Shaping an antibody against a Deinococcus GAF domain

We begin with an antibody Fv that rests its heavy-chain and light-chain loops against a loop-rich face of a GAF domain-containing protein from Deinococcus sp. 14RED07. All structures and effects on binding here are computed predictions, presumably reasonable guesses, rather than measurements.

The starting design: VH: EVKLQESGPSLVKPSQTLSLTCSVTGDSITNNLWSWIRQFPGNRLEYMGFVLRPDRTNYNPSLKSRISITRDTSKNQYYLDLNSVTTEDTAVYYCANGQLGYWGQGTTVTVSS VL: DIELTQSPATLSVTPGNSVSISCRASQSLLNSNGKNDLFWYQQKSHESPRLLIKYASELFSGIPSRFSGSGSGTDFTLSINSVETEDLAVYFCQQSRSNPLTFGGGTKLEIK

The target: MSADFMPPIDPSADQRRLEVLASYRILDTPAEAAFNRLAHLSADVFDVPLAAVTFMTQDEQWFKACVGAELQVNARSGSFCQALFEVGAPDVLVVPDTLADDRFKDFAVVSGFPFLRFYAGAPLVSPEGVRIGTLCLYDVV

Folding the sequences together gives this model.
């Protein structure tokens, strides 16, 4: 039996996740005050300049709410929070120093503008028990 | 429509501090990172740095000991302070948003005795 | 610092013809998202720079489609198809892959 490799993403589990996400009809919807308040509260509580509520599509991290700057939709593979959707993903991802983390030090937003230095993220879990998005915190120091 | 406008003195003496203001209209300054760029005689452009919020800045390392970029959300303005200027700091100074998509018209600063 | 070298320094063209401007980076500008952190600007006389192209090939909002960008890694090209008289300007490339952000030395486009 050849099973030495597990892909970082389980394709059948990810397909179910995307179906659950689609059922909430959240993608491409306008900004909503409740999500903005959550992001603002999170930025204030943790004393970070940037916070976001995001949802992970097949190929992209889509931003439902952003605080501190306009964060752009980015490729799933180039997002910190993809690690929260991988097999064996942690309950919380904390990257205290992006330059010291081989997973992230060469990311677009780390080695390039705006030179992010910190990330923390927690999954948004649906009632079906499926991770559909993240609450993200970012900092430049 | 975001608009940026630089203001400040056009003449500064050597060893003094160059202080400029950028007034932003059409967006809140809390919604973006905000940059300063300068252009020397001969067209060379130099990125100076950005401010995101108080004590959250990123500066060109060549300027780090002399530069401060700050903001005032109540006036919707952000500022450049460049200490200990010399004639080599003579340039046109531009403010811009963090992604450099929207620029002010620029203000010429001459450093001369 | 990532050095950006533009060529040619000056270029003359008859309206209606096409031109290409080269920008070469001292290090790869390709990021982990598969995009190049390379941007093109136009600066007309007595004006501020105007963003034309994002991420090497993405046309900025409001820019005419006669402008296009191509290239990857260290070699990039700005192309202007069917040059118009209002395209008289200096053109700059700029990288955001490494701190500090840097600009190329510029290419002056002259209209014959």

Numbering runs sequentially along each chain, with no antibody scheme. In heavy-chain CDR2, F50 meets target F113, L52 covers target P49, L50 and V140, and R53 and R56 form salt bridges with target D47 and D139, respectively. Light-chain CDR1 lies against target F107 and A108, while light-chain CDR3 engages target S111, F113 and F115. This is our first reference, and any mutant that improves on the reference takes its place.

The first mutant combines N to Y at heavy-chain position 32 with N to F at light-chain position 33. Predicted affinity falls sharply. Both asparagines only graze the target, the former at G68 and A69, the latter around A75 and A108. Aromatic rings may be too bulky here, but the mutant cannot be placed reliably on the target, and we cannot single out either replacement.

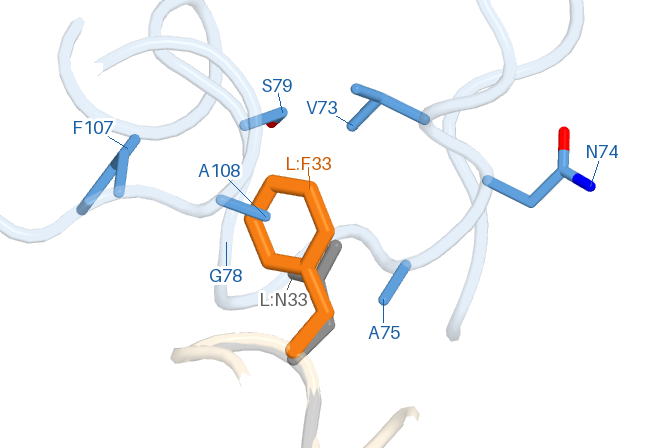
N to F at light-chain position 33 near target N74, A75 and A108, with the old side chain gray, the new one orange and the target blue. Each close-up shows one of several predicted models, with close polar atoms joined by dashes; a bond that most other predictions lack is treated as absent in the text.

Next comes S to A at light-chain position 98, and predicted affinity holds steady. Either residue just brushes target S111 and F115, so the hydroxyl seems dispensable. The reference keeps serine.

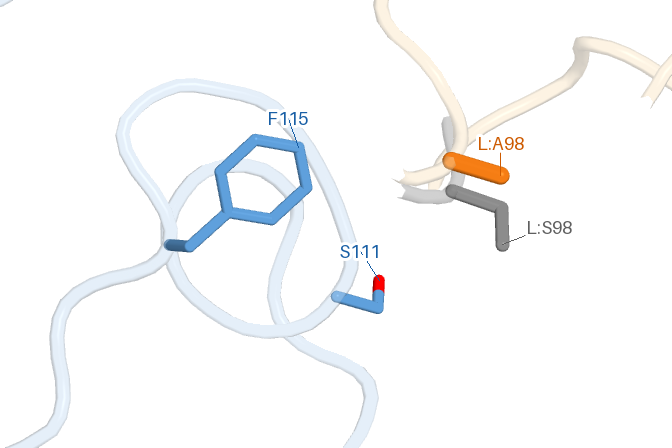
S to A at light-chain position 98, with target S111 and F115.

Now we pair N to R at heavy-chain position 58 with L to E at light-chain position 101. Predicted affinity falls. The arginine makes fuller contact with target F115, but the glutamate gives up leucine's close fit against target F113 and F115. A charge beside those rings is a plausible cost, though the two replacements are not tested separately.

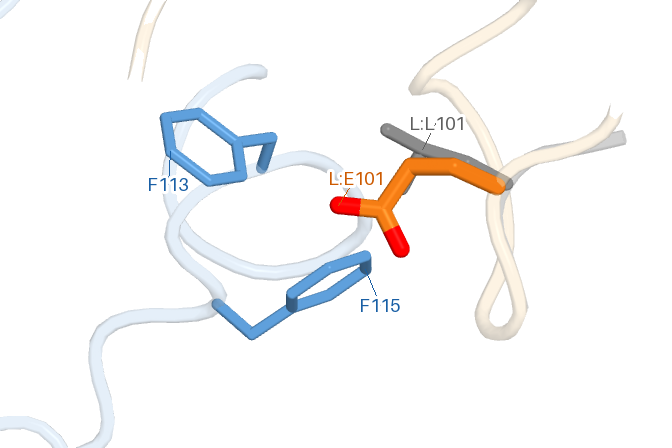
L to E at light-chain position 101, with target F113 and F115.

With N to E at heavy-chain position 32, predicted affinity hardly moves. Asparagine skims target G68 and A69, and glutamate skims only G68, apparently adding nothing useful.

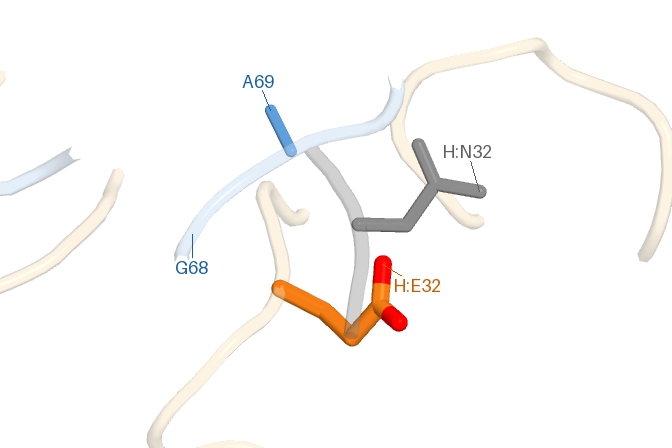
N to E at heavy-chain position 32, beside target G68 and A69.

What about N to D at heavy-chain position 32? Predicted affinity rises, and this becomes the reference. A glancing contact turns into a backbone-to-backbone hydrogen bond with target G68. Since glutamate brings the same charge without the benefit, the shorter aspartate may help by settling the loop into a suitable shape.

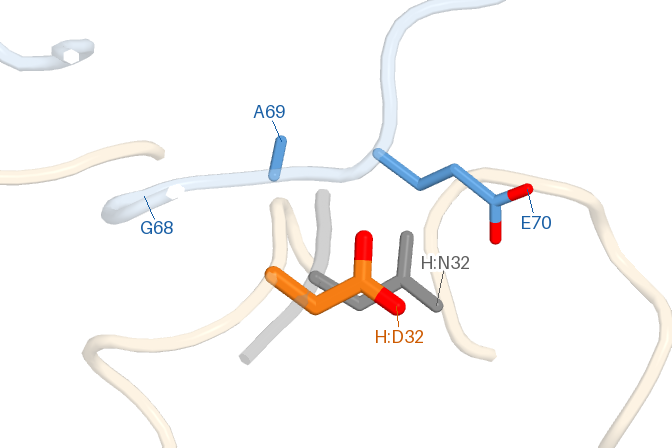
N to D at heavy-chain position 32, beside target G68, A69 and E70.

On that background we take T to D at heavy-chain position 30. Predicted affinity rises again, and we carry the aspartate forward. Threonine's backbone hydrogen bond with target G68 fades to a faint contact, while heavy-chain R53 gains a hydrogen bond to the backbone of target P49. The benefit may therefore be indirect.

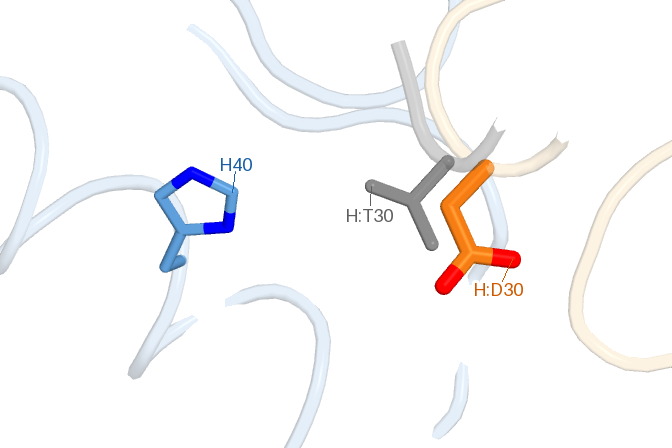
T to D at heavy-chain position 30, with target H40.

Changing N to D at light-chain position 33 leaves predicted affinity about level. Both residues sit loosely near target Q72, A75, G78 and A108, with no evident partner for a charge. Asparagine stays.

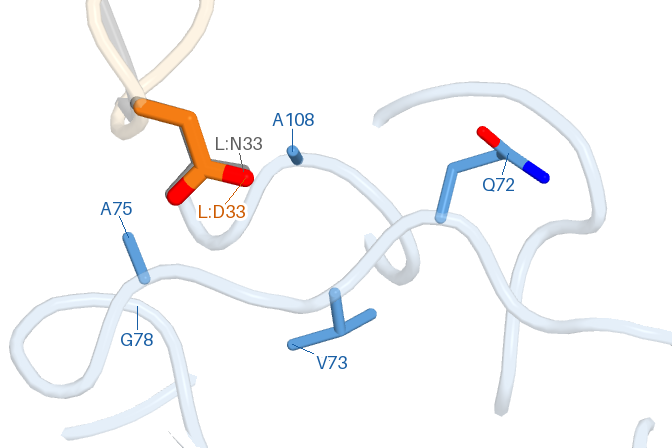
N to D at light-chain position 33, among target Q72, A75, G78 and A108.

The next mutant has two heavy-chain replacements, L to F at position 33 and L to V at position 52. Predicted affinity rises, and both enter the reference. Phenylalanine keeps leucine's contacts with target A69 and F113 and also reaches target L50 and P114. Valine retains target P49 but releases L50 and V140, and light-chain L101 eases off target F113. Perhaps the smaller residue makes room for the ring on this hydrophobic patch, but we can credit only the pair.

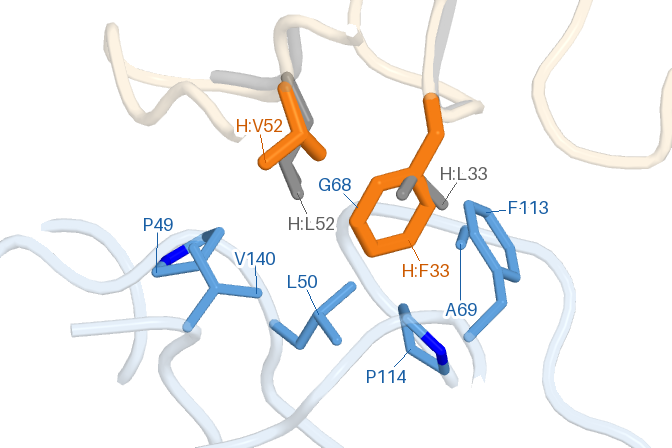
L to F at heavy-chain position 33 and L to V at position 52, with target P49, L50, F113 and P114.

Now take F to L at heavy-chain position 50 together with S to Y at light-chain position 98. There is a steep fall in predicted affinity. Leucine still meets target F113, while tyrosine grazes target F115 and loses serine's slight contact with target S111. Heavy-chain P54 and Q99 even gain contacts, so the contacts do not explain the fall. Losing one ring or accommodating the other could be responsible.

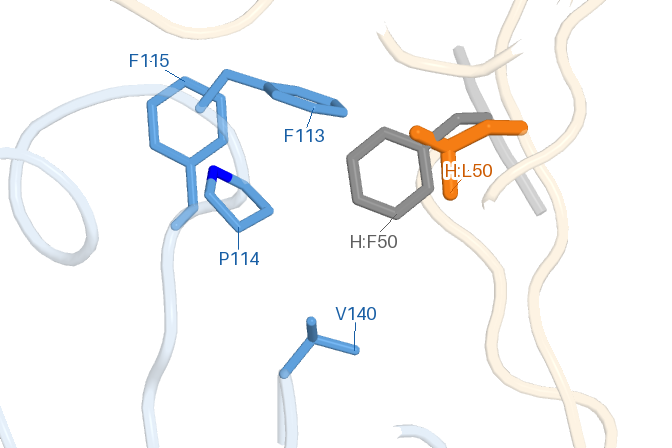
F to L at heavy-chain position 50, with target F113, P114, F115 and V140.

With F to M at heavy-chain position 50 alone, predicted affinity also falls. Methionine keeps target F113 and adds target F115, so more contact is not enough. My inference is that a rigid aromatic ring suits this aromatic patch better than a flexible chain. Phenylalanine stays.

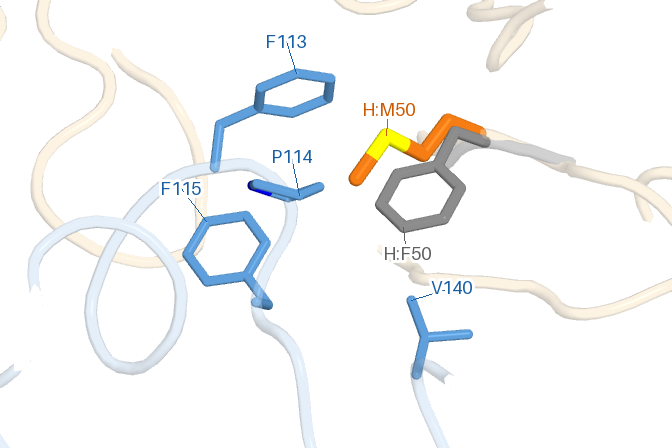
F to M at heavy-chain position 50, with target F113 and F115.

For S to R at light-chain position 96, predicted affinity is essentially unchanged. The hydrogen bond to target F113 joins the two backbones and survives the new side chain. Light-chain L101 regains its contact with that residue, to no clear benefit, and we keep serine.

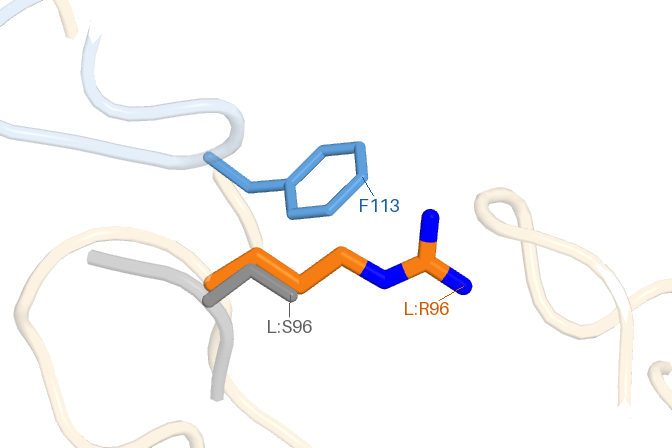
S to R at light-chain position 96, beside target F113.

Then comes N to D at heavy-chain position 31, where predicted affinity stays put. Weak contacts with target G68 and A69 persist, and one with target E70 disappears. Aspartate evidently does not help everywhere in this loop, and this one is left behind.

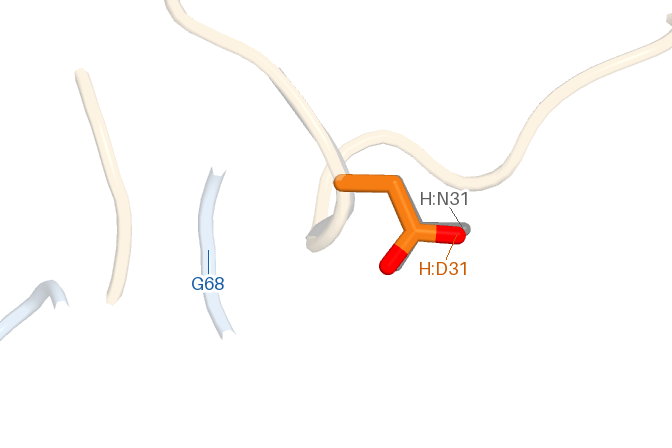
N to D at heavy-chain position 31, beside target G68.

We turn to R to M at heavy-chain position 56. Predicted affinity falls a long way. Arginine lies along target P49, D139, V140 and V141, forming a salt bridge with D139 and a hydrogen bond to the backbone of target D47. Methionine keeps only the nonpolar contacts with P49 and V140, which suggests that the polar interactions matter.

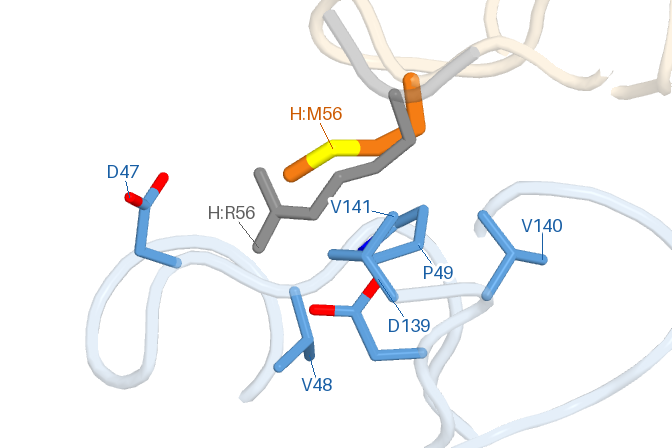
R to M at heavy-chain position 56, with target D47, P49, D139 and V140.

Changing N to Q at light-chain position 31 makes little difference to predicted affinity. Glutamine stays against target A108 and adds hydrogen bonds to its backbone and to target S111. Light-chain R97 and L101 gain contacts too, but light-chain S32 loses its own bond to A108. The trade may simply balance, and the reference stands.

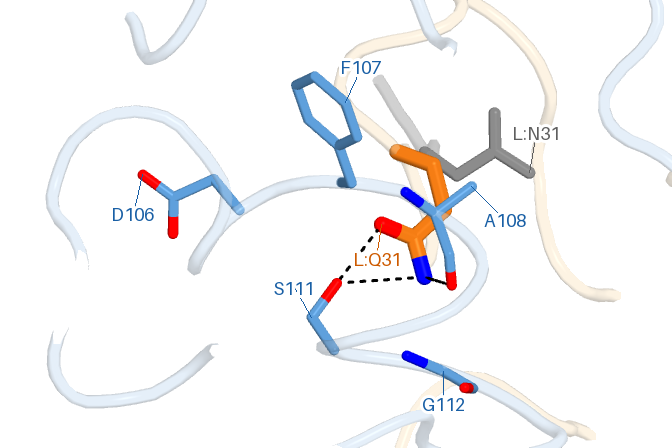
N to Q at light-chain position 31, with target F107, A108 and S111.

Consider P to A at heavy-chain position 54. Predicted affinity rises, giving us a new reference. Both residues rest against target P49, and heavy-chain R53 actually loses a hydrogen bond to the backbone of target V48. The contacts offer no explanation, though removing proline's constraint might let the loop relax.

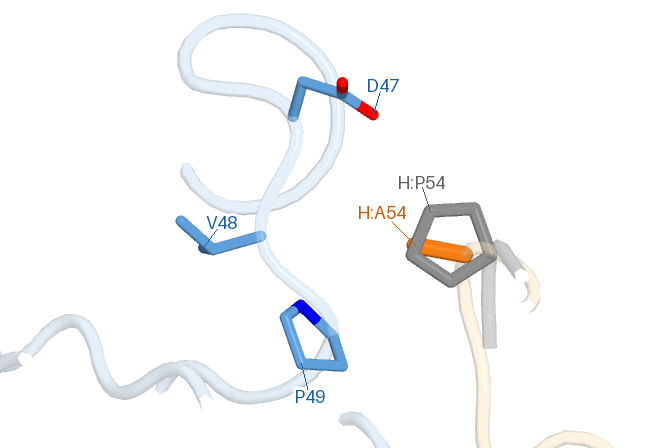
P to A at heavy-chain position 54, with target D47, V48 and P49.

We revisit S to A at light-chain position 98 on this background, and predicted affinity is again flat. The contacts with target S111 and F115 remain marginal, and serine stays.

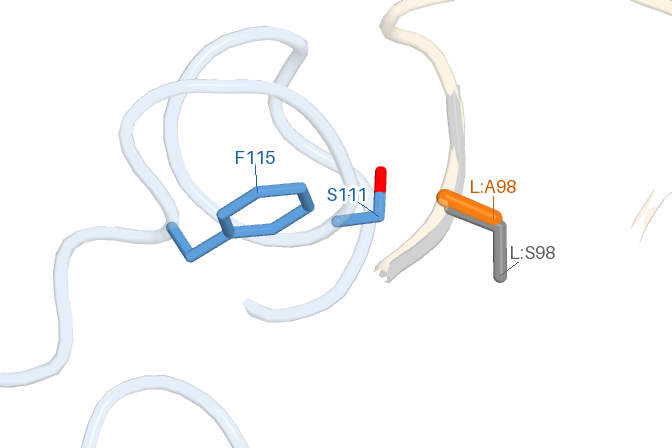
S to A at light-chain position 98, near target S111 and F115.

And R to Y at heavy-chain position 56? Predicted affinity falls sharply. Tyrosine preserves the bond to the target D47 backbone and touches the same neighbours, but the salt bridge with target D139 goes, as does the contact between heavy-chain A54 and target P49. Taken with the methionine mutant, this points to the positive charge as the likely requirement.

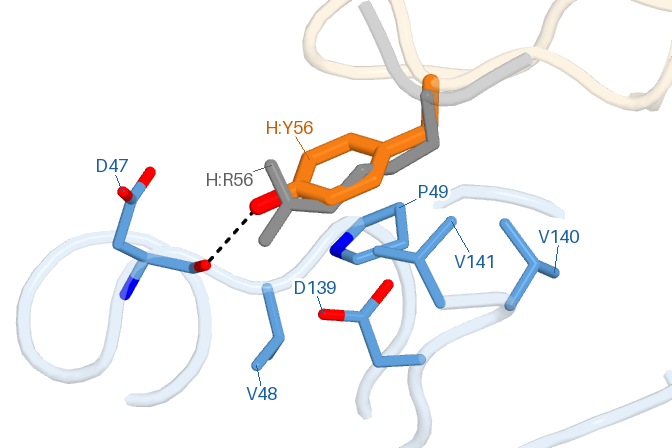
R to Y at heavy-chain position 56, with target D47, P49, D139 and V141.

The best design overall therefore carries five heavy-chain replacements: T to D at position 30, N to D at 32, L to F at 33, L to V at 52 and P to A at 54. Its predicted affinity is far above that of the start, and its interface is modelled with confidence. Heavy-chain R53 now forms its salt bridge with target D44.

The final design: VH: EVKLQESGPSLVKPSQTLSLTCSVTGDSIDNDFWSWIRQFPGNRLEYMGFVVRADRTNYNPSLKSRISITRDTSKNQYYLDLNSVTTEDTAVYYCANGQLGYWGQGTTVTVSS VL: DIELTQSPATLSVTPGNSVSISCRASQSLLNSNGKNDLFWYQQKSHESPRLLIKYASELFSGIPSRFSGSGSGTDFTLSINSVETEDLAVYFCQQSRSNPLTFGGGTKLEIK

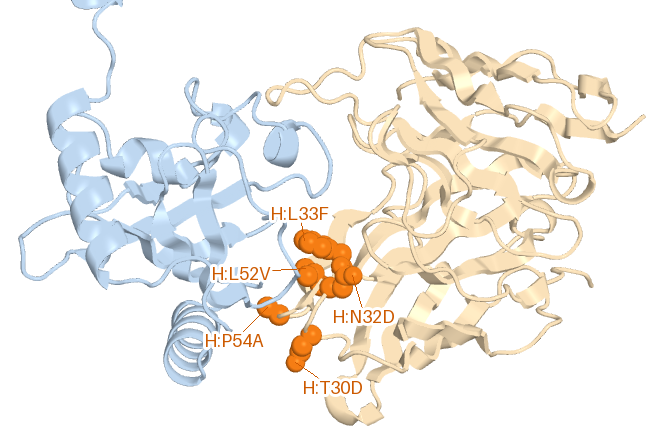
The whole final complex, with the target pale blue, the binder pale orange and side chains that differ from the start as orange spheres.

So what does this target want? The predictions favor a hydrophobic cover over target L50, F113, P114 and F115, supplied by aromatic heavy-chain F33 and F50 and by light-chain L101. They favor small residues at heavy-chain positions 52 and 54, against target P49, and arginines facing the target's aspartates, above all heavy-chain R56 opposite D139. Near target G68 they prefer aspartate at heavy-chain positions 30 and 32, while the light-chain rim tolerates several replacements without gain. What they discourage is removing the charge at heavy-chain position 56 or the ring at 50. Less certainly, since the evidence comes from paired replacements, they also argue against a charge at light-chain position 101 and bulky aromatics at the loosely touching edges.